# Reading the interface between a minibinder and a cyclodeaminase/cyclohydrolase family protein

Our target is a cyclodeaminase/cyclohydrolase family protein from a Phycisphaerae bacterium, or possibly one domain of it.

Target sequence: MQIGECSIDLFLDALASKEPTPGGGAVAGLLAGLASSLGNMVLAYSEGKKSLAEHCDVHADCFSILQEAQSEAIRLGNADAQAYEKVSELWKLPKDNATRIESWDVVHLDAARVPIEIMKLSENVLQTLRRLRGKTNAMLRSDLLIAALVAETAARSAFYNVGVNTGQVADAAQKEKLDAQASKILATCRVLALTIETTC

The site is largely helical and lies mostly near the target's C-terminus. It includes Ala187, Val191, Leu192 and Leu194, along with polar residues such as Ser183 and Thr198 and the positively charged Arg130, Arg133, Lys184 and Arg190. An 85-residue minibinder meets it mainly through helices 1, 4 and 5.

Starting binder: DPDELEAILTDDKELAIKFLKKLIEFNKKKGGKYEKYVKKLEKVLEKVEKGSIDELYKAINDNIIFQAIAVYNRDVYGKNSGFNN

This is the structural model for those sequences.
């Protein structure tokens, strides 16, 4: 199932099923896409307002960034299902299979990269929303805050999936490196969301 | 500077230590129920001083430490909506 090629009802039915995908990674990707779209809704309602005319350049730049983020979020949500399939195929092999043994760490490290990319995307969305503080239509202040909340939730959701995959990695140094990277991105997203909530 | 919190995420260990000391002093001055943060923050400061700024990032992801940061941000910068109190 591809996010963006099915109705929301079909996606929710698939998510609620025993099917191995879609799962939490697809949810995290969708959340980042929702945050991006909501941020662009706020910008759409800020366009053409005389009191905001001095912000037109930052509005155009942020709109472009959030439009690209929306597309990337859907791509990453679908990429999570593909990474899961590779992990699942590996787990089906006998424990003494040479391919399983030799590719175990690489497959799980590659699978962890997808939620890390979702976290990076969520940080980019939050940085973009931060630039918009006090520069958008005041009637949509709550929607700007919701966008920040949803983006932070995407990062936090993806963070758990990083740990699921790195938890399988035997090389402690590579595991610790990715876990530290994810920890830093999550901390950044939490601080950005707090800043947006405080100053909007 | 209202963006002080974001500056501590620049991988500058000295700035992280400075922020942690400000946060500890703030909670000491508050006293009472805020003493619970002082002990935890002092442990985080020790870990950052002996190790790396990564210990601050881990601490920010801890709900108790994040709550202490949110209280500081609200009371010092004054415009919090109240959702993280």
């Amino acid at each position: 199932m591809q996010i963006g090629e099915c109705s929301i009802d079909l996606f929710l039915d698939a998510l609620a099923s025993k099917e191995p995908t879609p799962g939490g990674g697809a949810v995290a990707g969708l959340l980042a896409g929702l945050a991006s779209s909501l941020g662009n809704m706020v910008l759409a309602y800020s366009e053409g307002k005389k009191s905001l005319a001095e912000h037109c350049d930052v509005h155009a730049d942020c709109f472009s960034i959030l439009q690209e983020a929306q597309s990337e979020a859907i791509r990453l949500g679908n990429a999570d299902a593909q990474a899961y399939e590779k992990v699942s195929e590996l787990w089906k092999l006998p424990k003494d299979n040479a391919t399983r043994i030799e590719s175990w760490d690489v497959v799980h490290l590659d699978a962890a990269r997808v939620p890390i990319e979702i976290m990076k995307l969520s940080e980019n969305v939050l940085q973009t929303l931060r630039r918009l503080r006090g520069k958008t239509n005041a009637m949509l202040r709550s929607d700007l805050l919701i966008a920040a909340l949803v983006a932070e939730t995407a990062a936090r959701s993806a963070f758990y999936n990083v740990g699921v995959n790195t938890g399988q990695v035997a090389d402690a140094a590579q595991k610790e490196k990715l876990d530290a990277q994810a920890s830093k991105i999550l901390a950044t997203c939490r601080v950005l969301a707090l800043t947006i909530e405080t100053t909007c | 500077d209202p963006d002080e919190l974001e500056a501590i995420l620049t991988d500058d260990k000295e700035l992280a230590i400075k922020f942690l000391k400000k946060l500890i002093e703030f909670n000491k001055k508050k006293g009472g129920k805020y003493e619970k943060y002082v002990k935890k923050l002092e442990k985080v400061l020790e870990k950052v001083e002996k190790g790396s700024i990564d210990e601050l990032y881990k601490a920010i992801n801890d709900n108790i430490i994040f709550q202490a940061i949110a209280v500081y941000n609200r009371d010092v910068y004054g415009k919090n909506s109240g959702f993280n109190n």

All structures and binding effects here are computed, so experiments might tell a different story. Each variant mutates the best binder so far, called the parent, and is compared with it.

## 1. S81N

What is S81N likely to do to binding? Likely nothing. The binder's Ser81 sits in a loop with no lasting target contact, and the longer Asn only grazes the target's Thr198 and Thr199. So light a touch seems to add little, and the parent stays.

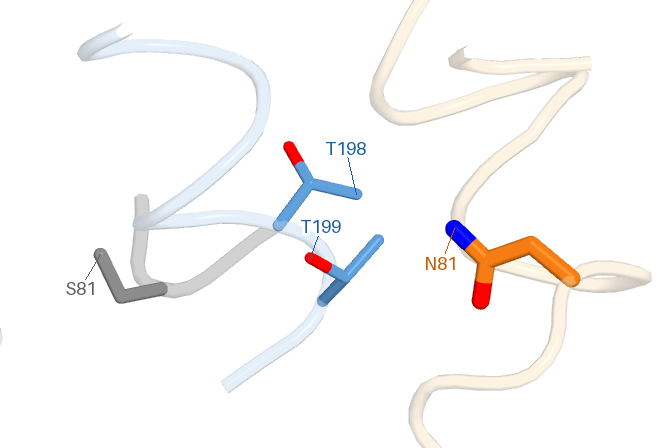
S81N beside target Thr198 and Thr199, with the old binder overlaid on the new pose, the old side chain gray, the new one orange and target residues blue. Each close-up shows one of several predicted models, with close polar atoms joined by dashes; the text follows the consensus of the predictions, so the two can differ.

## 2. E6D

What's the predicted binding verdict on E6D? Indifferent: no real change. In binder helix 1, Glu6 forms a salt bridge with the target's Arg130 and packs against Arg130 and Leu192. The shorter Asp keeps only the bridge, while binder Asp11 gains packing on target Lys184. The charge may matter more than the length. We keep Glu6.

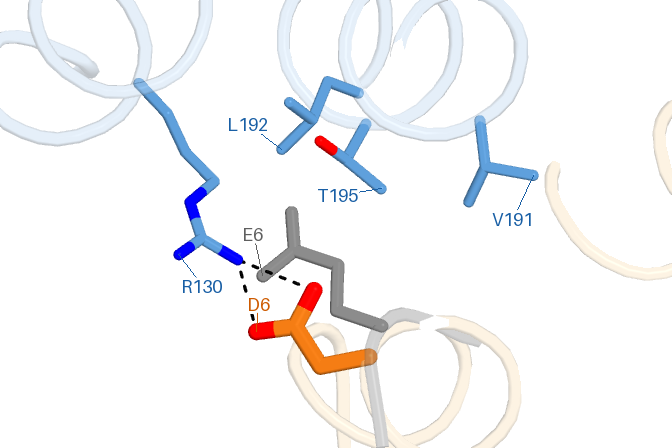
E6D with target Arg130, Val191, Leu192 and Thr195.

## 3. S81H

How does predicted affinity change with S81H? It holds steady. Like Ser, His at this binder loop position makes no persistent contact with the target, so its ring apparently has nothing to work with. Ser81 stays.

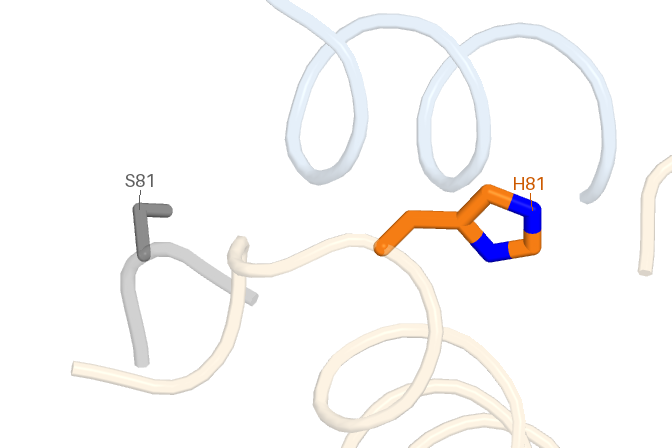
S81H, with the old binder overlaid on the new pose and no target residue near enough to draw.

## 4. I60V

Would we predict I60V to be affinity-enhancing, affinity-reducing or neutral? Neutral. Ile60, in binder helix 4, rests against the target's Ala187 and Val191, and its backbone hydrogen-bonds to Arg190. Val, one carbon smaller, loses only the Val191 contact, which therefore looks dispensable. The parent is unchanged.

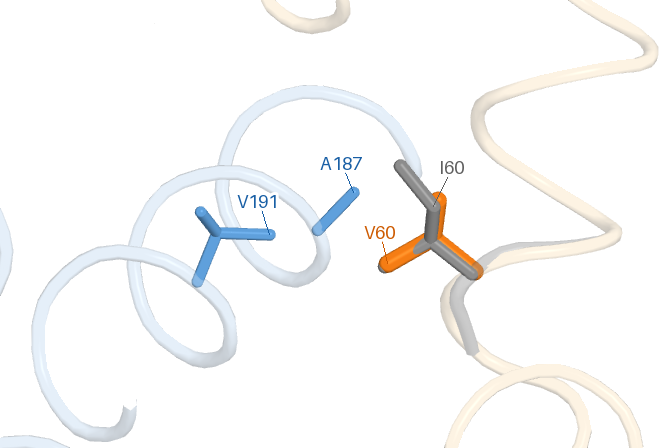
I60V with target Ala187 and Val191.

## 5. D3N

Which way does predicted affinity move with D3N? Downward. Asp3, in binder helix 1, forms salt bridges with the target's Arg130 and Arg133. Asn has nearly the same shape but no charge, and holds neither partner. Binder Asp11 and Phe66 gain some packing, but Ala70 and Asn73 lose target Leu194, and Asn73 loses its hydrogen bond to Thr198. The charge plausibly helps seat the whole binder, and we keep Asp3.

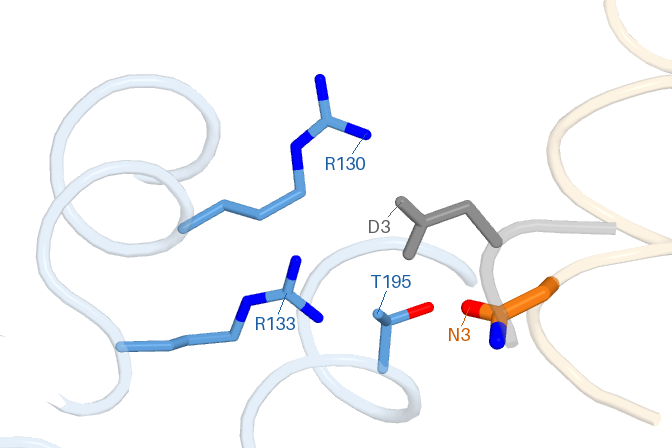
D3N with target Arg130, Arg133 and Thr195.

## 6. N73T

What is N73T likely to do to binding? Likely enhance it. Asn73, in binder helix 5, packs against the target's Leu194 and Thr198 and hydrogen-bonds to Thr198. Thr keeps the packing without the hydrogen bond. Meanwhile, binder Pro2 meets target Thr195, and binder Arg74 forms a salt bridge with target Glu197. These additions may outweigh the lost bond, and this variant becomes the parent.

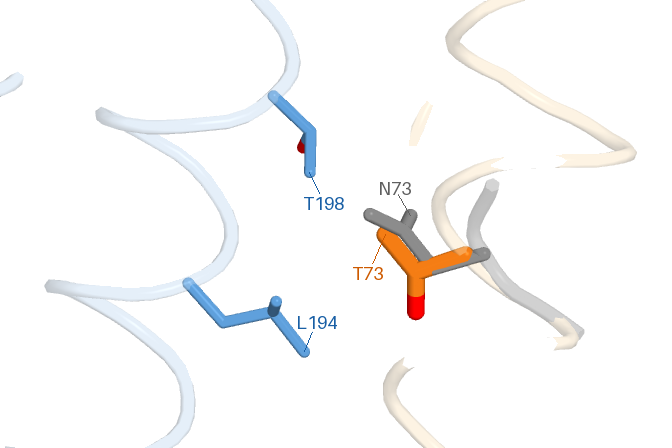
N73T with target Leu194 and Thr198.

## 7. T73Q

What's the predicted binding verdict on T73Q? Favorable: stronger binding. Gln retains Thr's packing on the target's Leu194 and Thr198 and restores the hydrogen bond to Thr198. Binder Pro2 moves from target Thr195 to Thr199, and Asp3 regains its bridges to Arg130 and Arg133. With one more methylene than Asn, Gln may reach its partner while letting the rest of the binder settle better. We carry Gln73 forward.

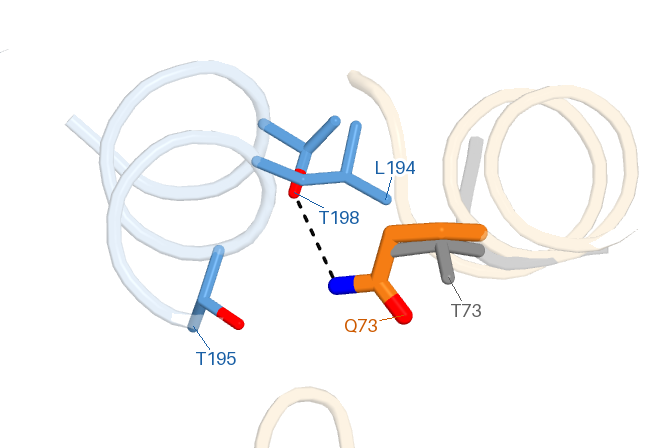
T73Q with target Leu194, Thr195 and Thr198.

## 8. L9F

How does predicted affinity change with L9F? It falls. Leu9, in binder helix 1, lies against the target's Thr188 and Val191, and Phe reaches Ala187 as well. Binder Leu5 gains Val191 as Ile60 loses it, and binder Lys79 makes a backbone hydrogen bond with target Thr198. These contacts don't explain the decline, though a rigid ring may fit awkwardly here. Leu9 stays.

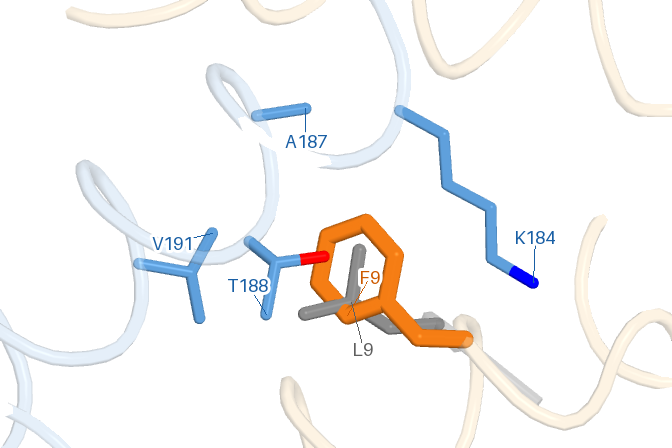
L9F with target Lys184, Ala187, Thr188 and Val191.

## 9. K79G

Would we expect K79G to enhance affinity, reduce it or be neutral? Neutral. The binder's loop residue Lys79 only brushes the target's Thr198, Thr199 and Cys200. Gly gives that up, while binder Leu5 picks up target Val191. The Lys side chain seems to contribute little, and the parent stands.

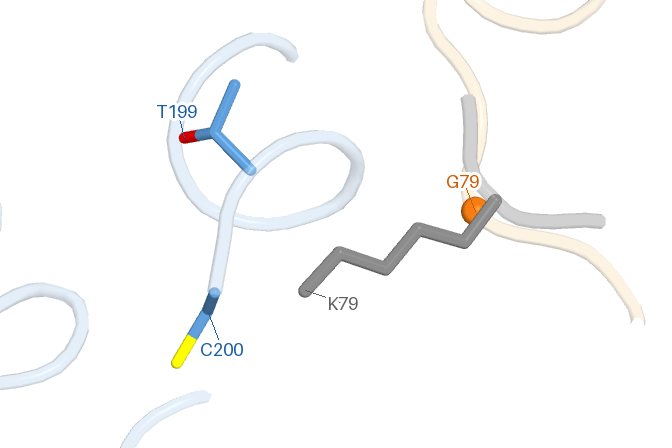
K79G with target Thr199 and Cys200.

## 10. N85D

Which way does predicted affinity move with N85D? Nowhere much. Neither Asn nor Asp at the binder's last position keeps a target contact, so the added charge has no evident partner. Elsewhere, binder Leu5 meets target Val191 and Thr195, and binder Asn63 hydrogen-bonds to target Arg156, without apparent benefit. We keep Asn85.

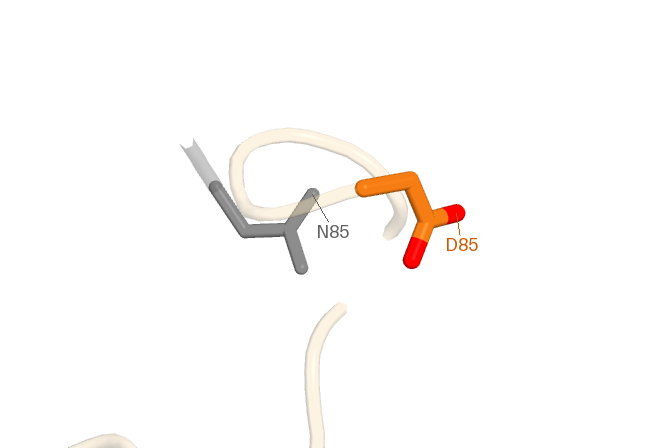
N85D, with the old binder overlaid on the new pose and no target residue near enough to draw.

## 11. A70G

What is A70G likely to do to binding? Likely diminish it greatly. Ala70, in binder helix 5, presses its methyl group against the target's Leu194. Gly loses that contact, and the binder shifts. Although Pro2 gains target Thr195, Asp3 loses its bridge to Arg130, Glu6 leaves Leu192, and Gln73 loses its bond to Thr198. The methyl probably helps position the helix, which flexible Gly may also destabilize. Ala70 stays.

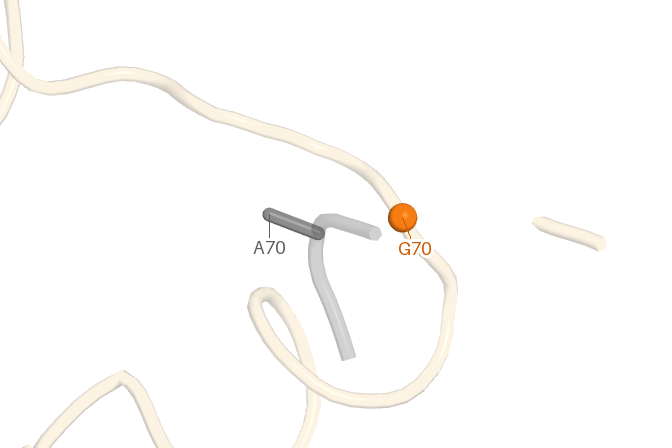
A70G, with the old binder overlaid on the new pose and no target residue near enough to draw.

## 12. N61K

What's the predicted binding verdict on N61K? Unfavorable: much weaker binding. Asn61, in binder helix 4, hydrogen-bonds to the target's Ser183 and to the backbone of Ser183 and Ala187. It also packs against Leu186 and Ala187, while its own backbone bonds to Arg190. With Lys, no reliable bound arrangement emerges, so we cannot read new contacts. A long, positive side chain is presumably a poor stand-in for this compact amide. We keep Asn61.

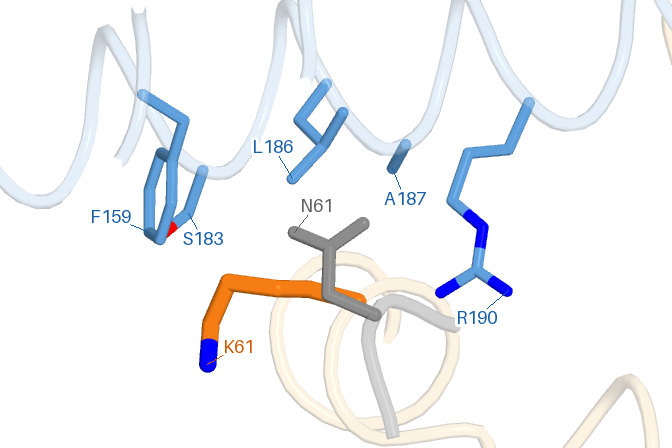
N61K with target Phe159, Ser183, Leu186, Ala187 and Arg190.

## 13. E6M

How does predicted affinity change with E6M? It falls sharply. Met packs against the target's Val191 and Leu192 but abandons Glu6's partner, Arg130. Binder Leu5 and Phe66 gain Val191 and Pro2 trades Thr199 for Thr195, while Ala70 and Gln73 both lose Leu194. Recall that Asp, on an earlier parent, kept the salt bridge and was tolerated. Together, these variants suggest that position 6 needs its negative charge. Glu6 stays.

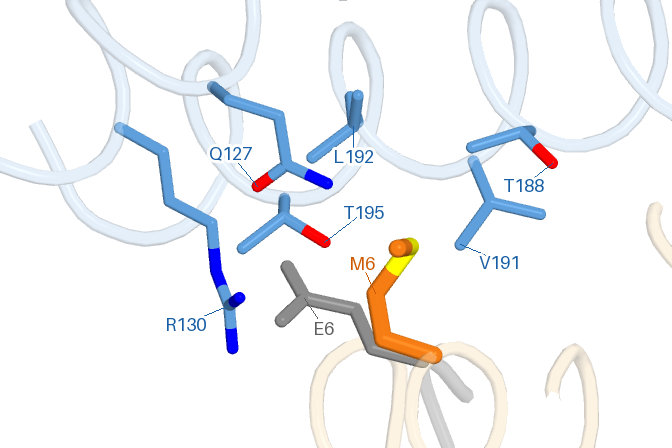
E6M with target Gln127, Arg130, Thr188, Val191, Leu192 and Thr195.

## 14. L9I

Would we predict L9I to be affinity-enhancing, affinity-reducing or neutral? Affinity-enhancing. Ile keeps Leu's contacts with the target's Thr188 and Val191 and adds Leu192. Binder Leu5 and Ile8 also close on Val191, although Glu6 loses Leu192, Ile60 loses Val191 and Asn63 loses a hydrogen bond to Arg190. Since Ile is the same size as Leu, and the larger Phe fared worse, shape seems to count here more than bulk. This variant becomes the parent.

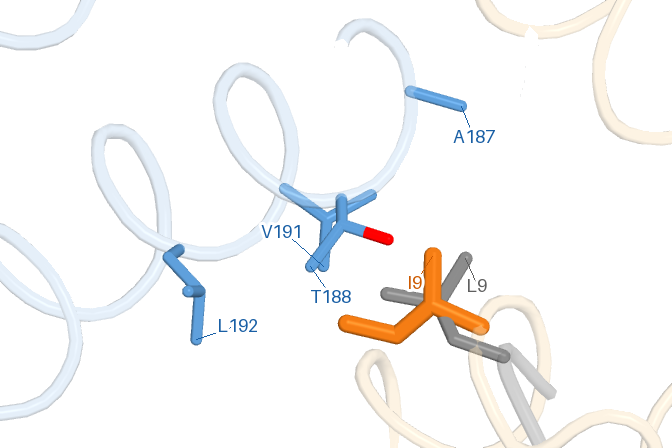
L9I with target Ala187, Thr188, Val191 and Leu192.

## 15. N61M

Which way does predicted affinity move with N61M? Steeply downward. Met packs against the target's Phe159, Ser183 and Leu186, but all of Asn61's hydrogen bonds disappear. Binder Asp3 also loses its bridge to target Arg130, Glu6 its hydrogen bond to Thr195, and Arg74 its packing on Leu194. With both Lys and Met faring badly, the short amide's hydrogen bonding looks hard to replace. Asn61 stays.

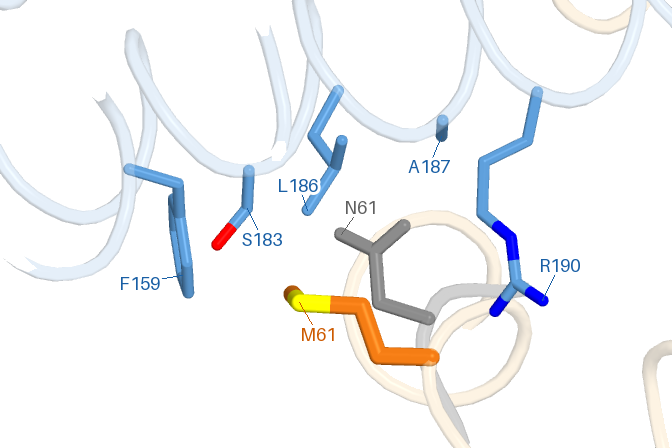
N61M with target Phe159, Ser183, Leu186, Ala187 and Arg190.

## 16. F66H

What is F66H likely to do to binding? Likely diminish it. Phe66, in binder helix 5, lies across the target's Arg190 and Leu194. The smaller, more polar His keeps only Arg190, and binder Arg74 loses Leu194 too. That leucine apparently prefers a nonpolar cover, so we keep Phe66.

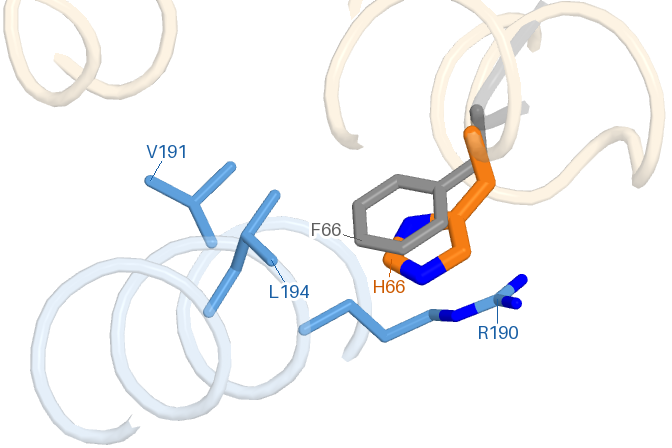
F66H with target Arg190, Val191 and Leu194.

## What does this target want from a binder?

The best design is the starting binder with L9I+N73Q, having reached Gln73 by way of Thr. Its interface is modelled with confidence, and it is predicted to bind far better than the start.

Final binder: DPDELEAIITDDKELAIKFLKKLIEFNKKKGGKYEKYVKKLEKVLEKVEKGSIDELYKAINDNIIFQAIAVYQRDVYGKNSGFNN

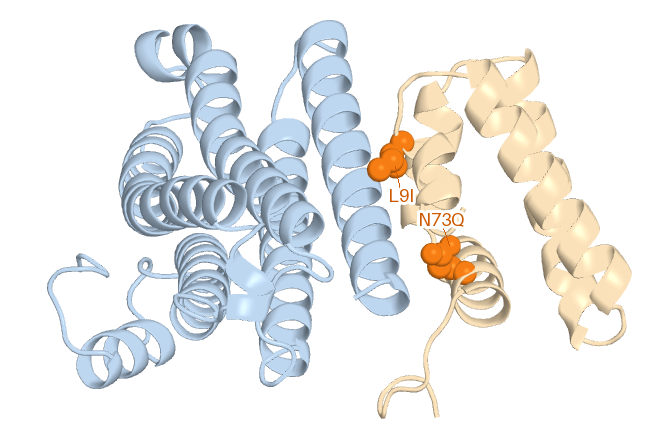
The whole final complex, with the target pale blue, the binder pale orange and side chains that differ from the start shown as orange spheres.

In binder helix 1, the predictions favor negative charges at positions 3 and 6, facing the target's Arg130 and, for position 3, Arg133. Glu or Asp serves at 6. At 9 they favor a branched aliphatic side chain, Ile ahead of Leu, against target Thr188, Val191 and Leu192.

In helix 4, they favor Asn61 for its hydrogen bonds to target Ser183 and Ala187, while position 60 accepts Ile or Val. In helix 5, they favor covering target Leu194 with Phe66, Ala70 and Gln73, the last also bonding to Thr198. Binder Asp11, Tyr57 and Arg74 make contacts too, but no variant tests them, and the loop mutations at 79, 81 and 85 make little difference.

What should we avoid? The predictions argue against neutralizing position 3 or 6, placing Phe at 9, swapping Asn61 for a long side chain such as Lys or Met, and uncovering the target's Leu194 with His66 or Gly70.